# Recognizing a bacterial PTS EIIB domain with a minibinder

A protein surface that mixes hydrocarbon and charge poses a double problem: a partner must cover the nonpolar side chains without stranding the polar ones away from water. The site considered here, on a bacterial PTS EIIB type-4 domain-containing protein, spread such a mixture across helices, strands and loops.

Target sequence: MIEATRVDYRLLHGQVAVSWTSVLGADCLLLVSDTVKDDPLRMNALKLAKPAGVKVVVKNTKEAVEALKSGVTDKYKLFIICENLEIAKVIMEATGEKELNIGNTPYREGTKQYGKSAHLLPQEEQLVREMMESGKNLFIQMVPTEKKIKCEGLF

Starting minibinder, 72 residues: MKKEKLSREQLISVIEYAFKDSYINIKGKRYLVSNILEKRNKTEEYKDAFEEMLKIYFKRFEEAQNFADLEL

This is the structural model for those sequences.
């Protein structure tokens, strides 16, 4: 069963990922990225960030959709972490999940900052609007102890 | 995927990339990792904290048994 879906460009990092995993009661993390497996620095960072006693699985977008649709993940308390909003939109459509945490997106030229950790391009703001128009609830929250910033009405 | 040993320099790069905003407890004292990285040559306390931090993270990396990357 899917416990949560989050966007975080660092996927799994530091104590932020451990705190979310604990609060959600997750026993399996599905990290979705089309590029991370080709980057030894990033893969080693994920290995170092792995919470004790929690299964961590890295898949590209196509593989993640296939796994989620097959039902092989149904036995887990699953936490899904997507590298970016484009991947997250695909995952949210495939799973029918209603909520998305925009947790951590990187500064890039032309981004606008929302809360402490979300930087969005105009195209990414449009992705958020499209998901909300389809009935999804999107919110910005870096760590579990922060209040959610609802995306509804934000831009 | 092959398991790779991390060199000291590779481990430092991983910590800098992913853990600067984390806290770590060393000998009963809580440190911000970015402070340890910045001050590692400035005092005996921070020189010691830097070496202890590397030992802690290296052990965590080795104890990360199978990174279960592909099988559900």

All structures and outcomes were computed from models of the interface, not measured. Each candidate was made from, and compared with, the best design so far, called the parent.

## Phe19Met + Arg60Val + Ala64Tyr + Leu70Glu

These changes reduced predicted binding. In the binder's first helix, Phe19 had touched target Gly14, Leu48 and Ala49, whereas methionine kept only Leu48. Val60, Tyr64 and Glu70 packed against target Leu48, Lys50 and Lys55, respectively, but perhaps could not offset the loss of the broad aromatic ring.

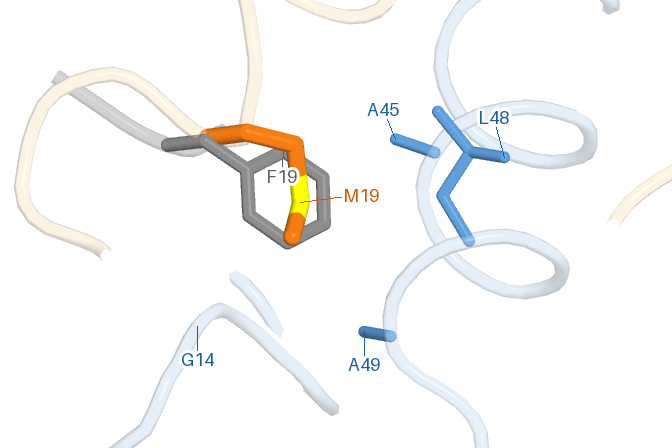
Phe19Met near target Gly14, Leu48 and Ala49, with the old side chain gray, the new one orange and target residues blue. Throughout, dashed lines are the polar contacts of just the one model drawn; the description keeps to bonds found in a majority of the models.

## Lys3Glu + Tyr57Phe + Phe67Leu + Asp69Leu

This candidate was a poorer predicted binder. Phe57 retained contact with target Leu48, and Leu67, in the binder's tail, gained packing against target Lys47, Lys50 and Val56. Binder positions 3 and 69 made little or no contact either way. Backbone hydrogen bonds to target Arg10 and Lys55 disappeared elsewhere, possibly outweighing the gain.

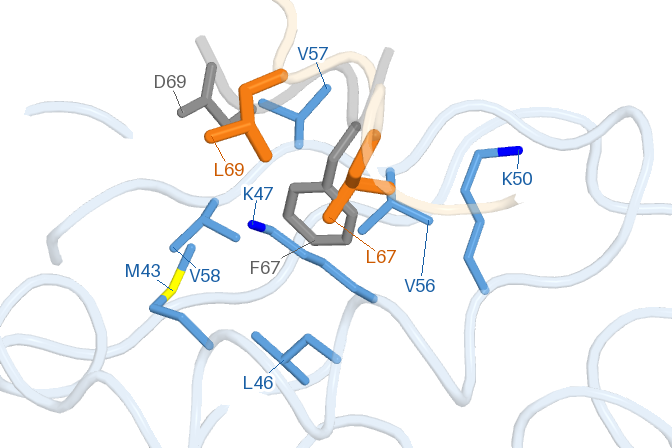
Asp69Leu and Phe67Leu beside target Lys47, Lys50 and Val56 to Val58.

## Ala18Tyr + Tyr23Trp

Predicted affinity was much lower. The parent's Ala18 and Tyr23 had made backbone hydrogen bonds to target Arg10 and Gln15, respectively. The candidate could not be placed reliably, so crowding by the larger side chains remained only a plausible explanation.

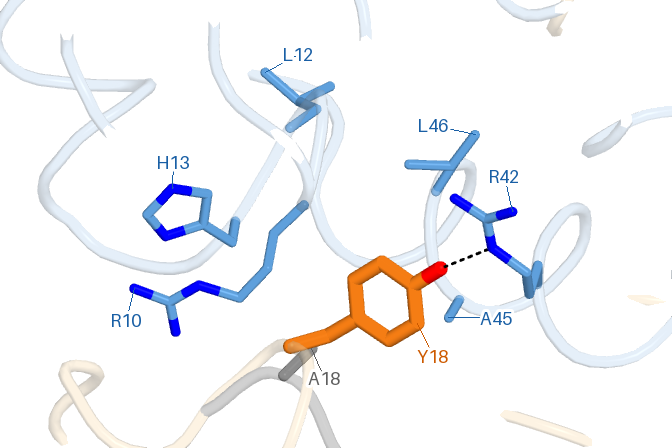
Ala18Tyr among target Arg10, His13, Arg42 and Ala45.

## Phe61Tyr + Asp69Glu + Leu72Asp

Predicted binding improved, and this candidate became the parent. In the binder's third helix, Tyr61 kept the packing against target Asn44 and Lys47, reached Leu48 and hydrogen-bonded to Asn44. Glu69, one methylene longer than aspartate, formed a salt bridge with target Lys59.

Asp72 surrendered leucine's packing, but the rest of the tail engaged more closely: Phe67 met target Met43, Leu70 met target Val57, and Ala68 paired its backbone with target Val56. No single change could be credited.

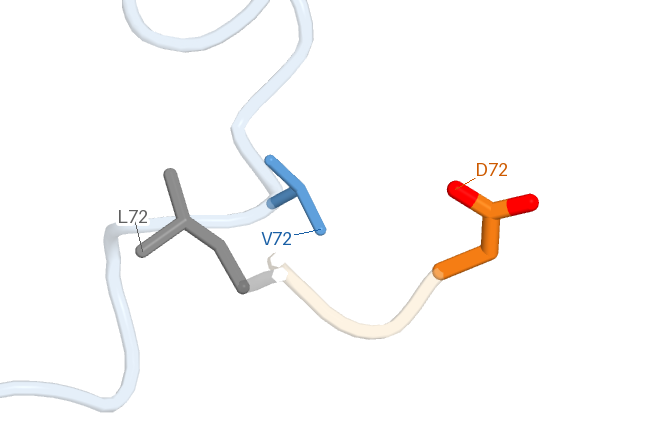
Leu72Asp near target Val72, with the old binder laid onto the new pose.

## Tyr17Ile + Lys20Gly + Tyr61Phe + Asp72Leu

Together these gave higher predicted affinity, and all were carried forward. Ile17 lost tyrosine's contact with target Arg42 but kept Leu41 and Ala45, natural partners for an aliphatic side chain. It also made a backbone hydrogen bond to target Arg10, while binder Ala18 lost that bond and settled against target Ala45 and Leu48.

Phe61 preserved the ring's packing without the hydrogen bond, and Leu72 recovered contact with target Val57, Lys59, Val72 and Thr73. Binder position 20 had no steady contact before or after.

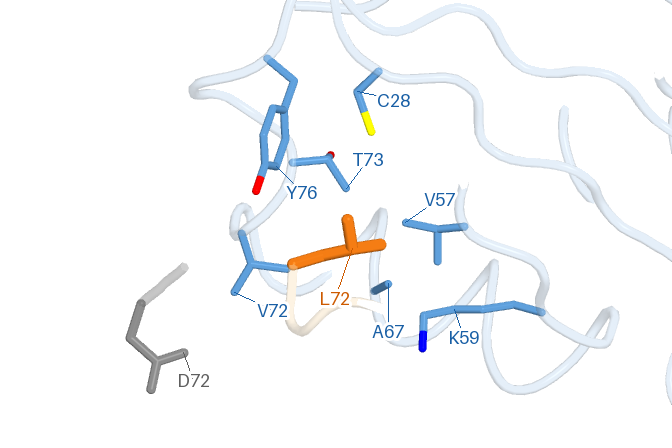
Asp72Leu among target Val57, Lys59, Val72 and Thr73, with the old binder superposed on the new pose.

## Asn66Asp + Leu72Gly

The pair made a better predicted binder, which became the parent. Where Asn66 had lacked a stable partner, Asp66 formed a salt bridge with target Lys47 and a backbone hydrogen bond to target Lys50. Gly72 gave up leucine's packing, but binder Leu70 now reached target Lys59 and Val72. The new charge pair probably helped, while Leu70 may have made the terminal leucine dispensable.

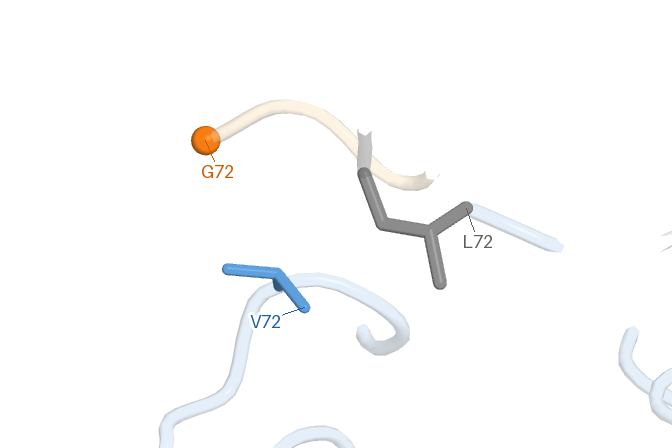
Leu72Gly beside target Val72, with the old binder overlaid on the new pose.

## Val14Tyr + Tyr57Ile

Predicted binding was greatly reduced. In the binder's first helix, Val14 had fitted against target Asn44, Ala45 and Leu48. Tyrosine reached Leu41 and hydrogen-bonded to Asn44 but left Ala45 and Leu48, suggesting that a compact side chain fitted better. Ile57 still touched target Leu48, although it too may have contributed to the decline.

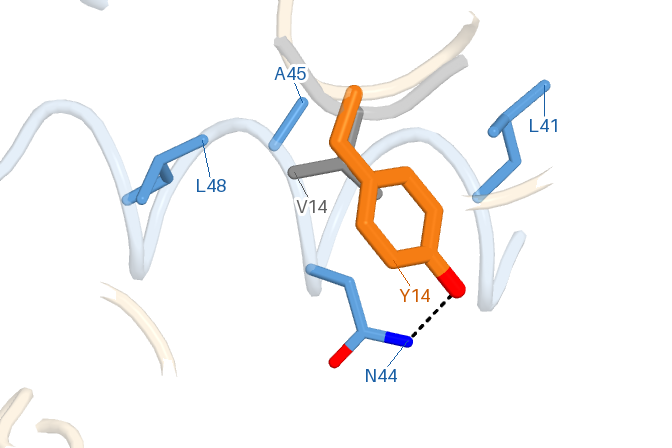
Val14Tyr against target Leu41, Asn44, Ala45 and Leu48.

## Val14Ala + Ala18Ile + Phe67Asp + Leu70Tyr

The result was a far poorer predicted binder, with no trustworthy bound model. In the parent, Phe67 had nestled among target Met43, Leu46, Lys47, Lys50, Val56 and Val58, a largely hydrocarbon setting likely to disfavor a short carboxylate. Ala18 had lain close enough to bond backbone to backbone with target Gly14, probably leaving little room for isoleucine. Val14 and Leu70 had also supplied packing, so the causes could not be separated.

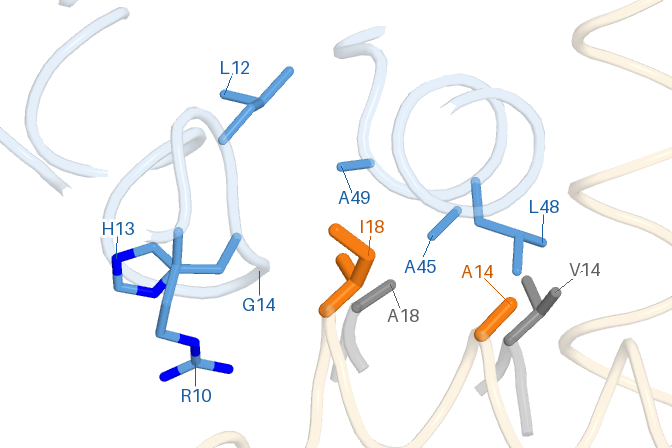
Ala18Ile and Val14Ala near target Gly14, Ala45 and Leu48.

## Ser13Leu + Phe19Leu + Phe67Gln

Predicted affinity fell sharply. The binder shifted, and Gln67 only grazed target Lys50 in place of phenylalanine's extensive packing, while neighboring Asp66 lost its salt bridge. Leu19, like methionine earlier, kept only target Leu48, and Leu13 scarcely reached target Leu41, against which serine had rested. Removing the aromatic rings plausibly loosened both helix and tail.

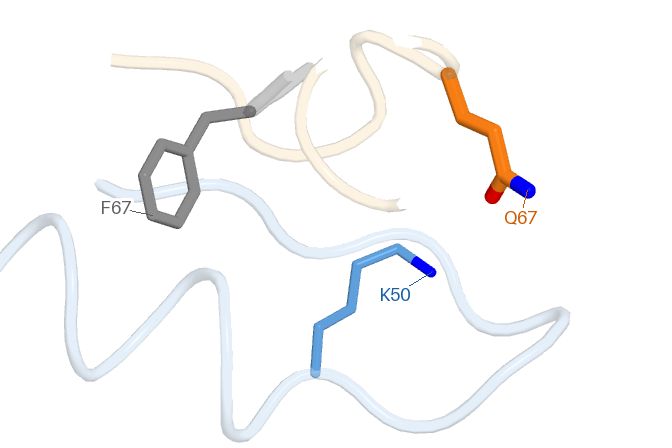
Phe67Gln near target Lys50, with the old binder laid onto the new pose.

## Ile17Tyr + Asp66Lys + Ala68Phe + Leu70Glu

These changes strongly reduced predicted binding. Lys66 lost the salt bridge to target Lys47, as expected for a charge reversal. In a shifted pose, Phe68 took the pocket that Phe67 had occupied, and Glu70 left leucine's patch around target Val57 and Val72 for Met43. Tyr17 exchanged target Leu41 for Arg42. Filling the pocket from another position apparently did not compensate for the rearrangement.

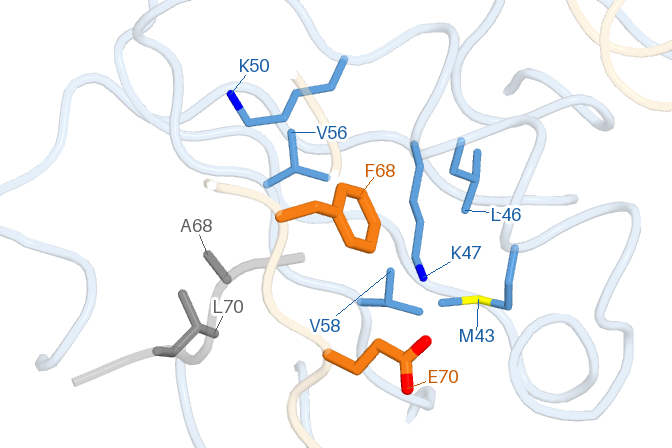
Ala68Phe and Leu70Glu near target Met43, Leu46 and Val56, with the old binder superposed on the new pose.

## Tyr57Met + Phe61Asp

This pair had much lower predicted affinity. The parent's third-helix rings had both rested on target Leu48, with Phe61 also covering target Asn44 and Lys47. Each replacement merely brushed Leu48, so the penalty probably reflected lost burial of nonpolar surface.

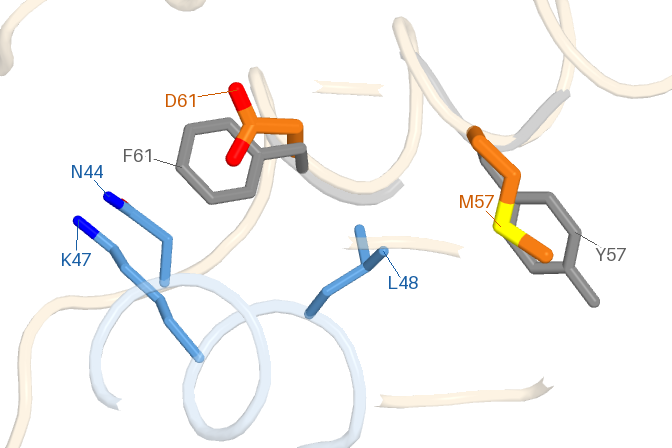
Phe61Asp and Tyr57Met opposite target Asn44, Lys47 and Leu48.

## Leu6Asn + Ala18Ile + Asp21Leu

Predicted binding dropped steeply, and no dependable pose emerged. Binder Leu6 had only skimmed target Asn44, making the other changes likelier causes. Leucine at loop position 21 could not reproduce aspartate's salt bridge with target Arg10, and isoleucine again added bulk at the closely fitted position 18.

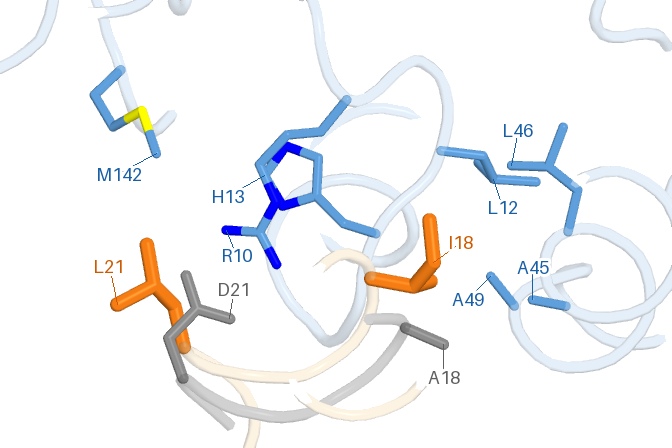
Ala18Ile and Asp21Leu near target Arg10, His13 and Ala45.

## Ala18Met + Tyr57Asp + Phe67Glu

This was a much poorer predicted binder, and its placement was uncertain. Enlarging Ala18 may have obstructed the approach to target Gly14. Carboxylates also replaced the rings that had covered target Leu48 and filled the pocket by target Leu46, and burying such charges is generally costly.

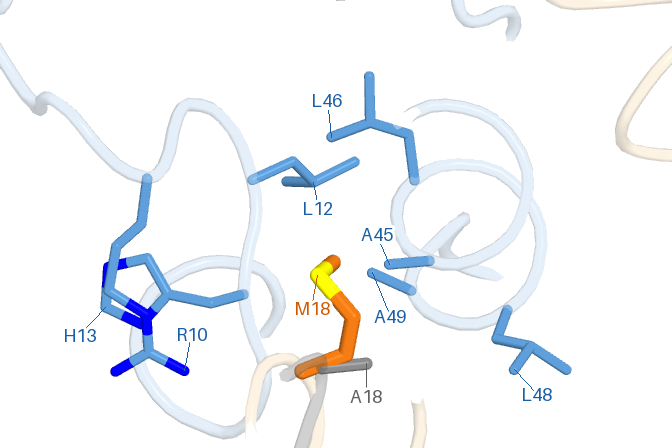
Ala18Met among target Arg10, Ala45, Leu48 and Ala49.

## Ile17Met + Asp21Thr + Phe61Arg + Ala68Leu

The combination lowered predicted affinity substantially. Met17 added contact with target Arg42, but Thr21 traded a salt bridge for hydrogen bonds to target Arg10 and Gln15. Arg61 hydrogen-bonded to target Asn44 without reproducing the ring's packing, and Leu68 touched target Lys47 but lost the backbone pairing with target Val56. The new interactions seemed to be worth less than those they displaced.

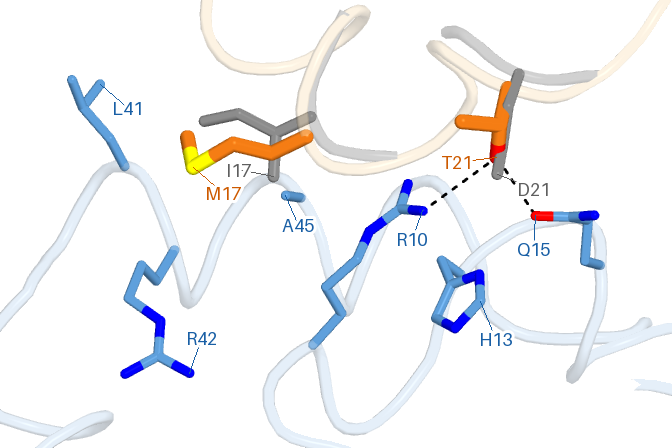
Ile17Met and Asp21Thr beside target Arg10, Gln15, Leu41 and Arg42.

## Tyr57Trp + Phe61Tyr

Predicted binding was markedly reduced. Trp57 still lay against target Leu48, while Tyr61 lost that contact and hydrogen-bonded to target Asn44. These modest differences did not explain so large a decline. Because Tyr61 had earlier appeared in an improved candidate, the bulkier tryptophan, or the two together, was the likelier cause.

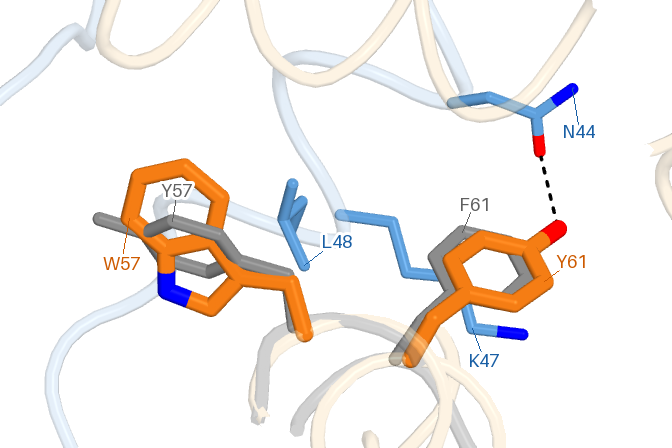
Phe61Tyr and Tyr57Trp facing target Asn44, Lys47 and Leu48.

## Ser13Val + Phe67Trp + Glu71Met

Predicted affinity was lower. Trp67 touched the same target residues as phenylalanine, but adjacent Asp66 lost its bonds to target Lys47 and Lys50, perhaps displaced by the larger ring. Met71 lacked glutamate's backbone hydrogen bond to target Lys75, and Val13 made only glancing contact with target Leu41.

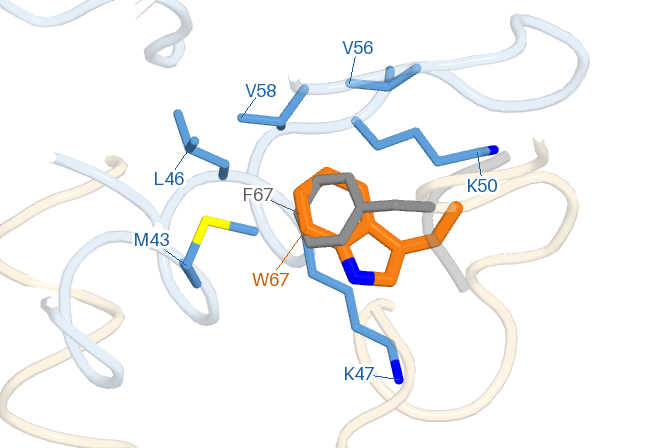
Phe67Trp among target Met43, Leu46, Lys47, Lys50, Val56 and Val58.

## The final design and the site's preferences

The best design was the parent established by Asn66Asp + Leu72Gly. It differed from the start by Tyr17Ile + Lys20Gly + Asn66Asp + Asp69Glu + Leu72Gly and was a far better predicted binder, with a confidently modelled interface.

Final sequence: MKKEKLSREQLISVIEIAFGDSYINIKGKRYLVSNILEKRNKTEEYKDAFEEMLKIYFKRFEEAQDFAELEG

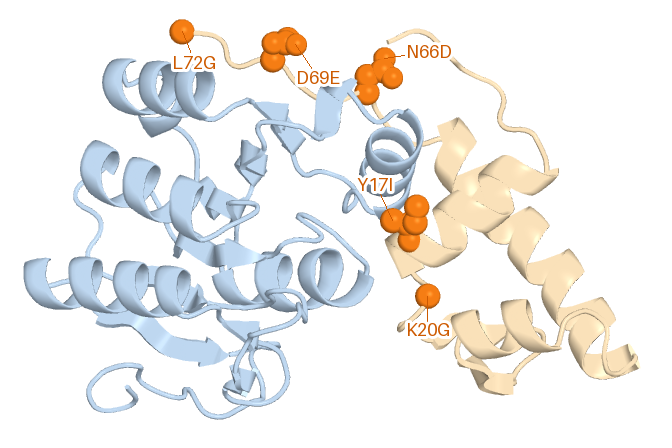
The whole final complex, with the target pale blue, the binder pale orange and side chains that differ from the start as orange spheres.

Because changes always came in groups, preferences at single positions remained inferences. In the binder's first helix, the predictions favored compact nonpolar residues, Val14, Ile17 and Ala18, against the target helix around Ala45. They favored binder Phe19, Tyr57 and Phe61 as aromatic cover for target Leu48. In the tail, they favored Phe67 in the pocket between the target's helix and strand, Ala68 paired with target Val56, and aliphatic Leu70 against target Val57 and Val72. Aspartates at binder positions 21 and 66 complemented target Arg10 and Lys47.

The predictions disfavored enlarging binder Ala18, replacing the interface rings with polar or charged groups, adding bulk at positions 14, 57 or 68, and removing the paired aspartates. They pointed to nonpolar side chains sized to their surroundings, with acids beside them to meet the target's positive charges.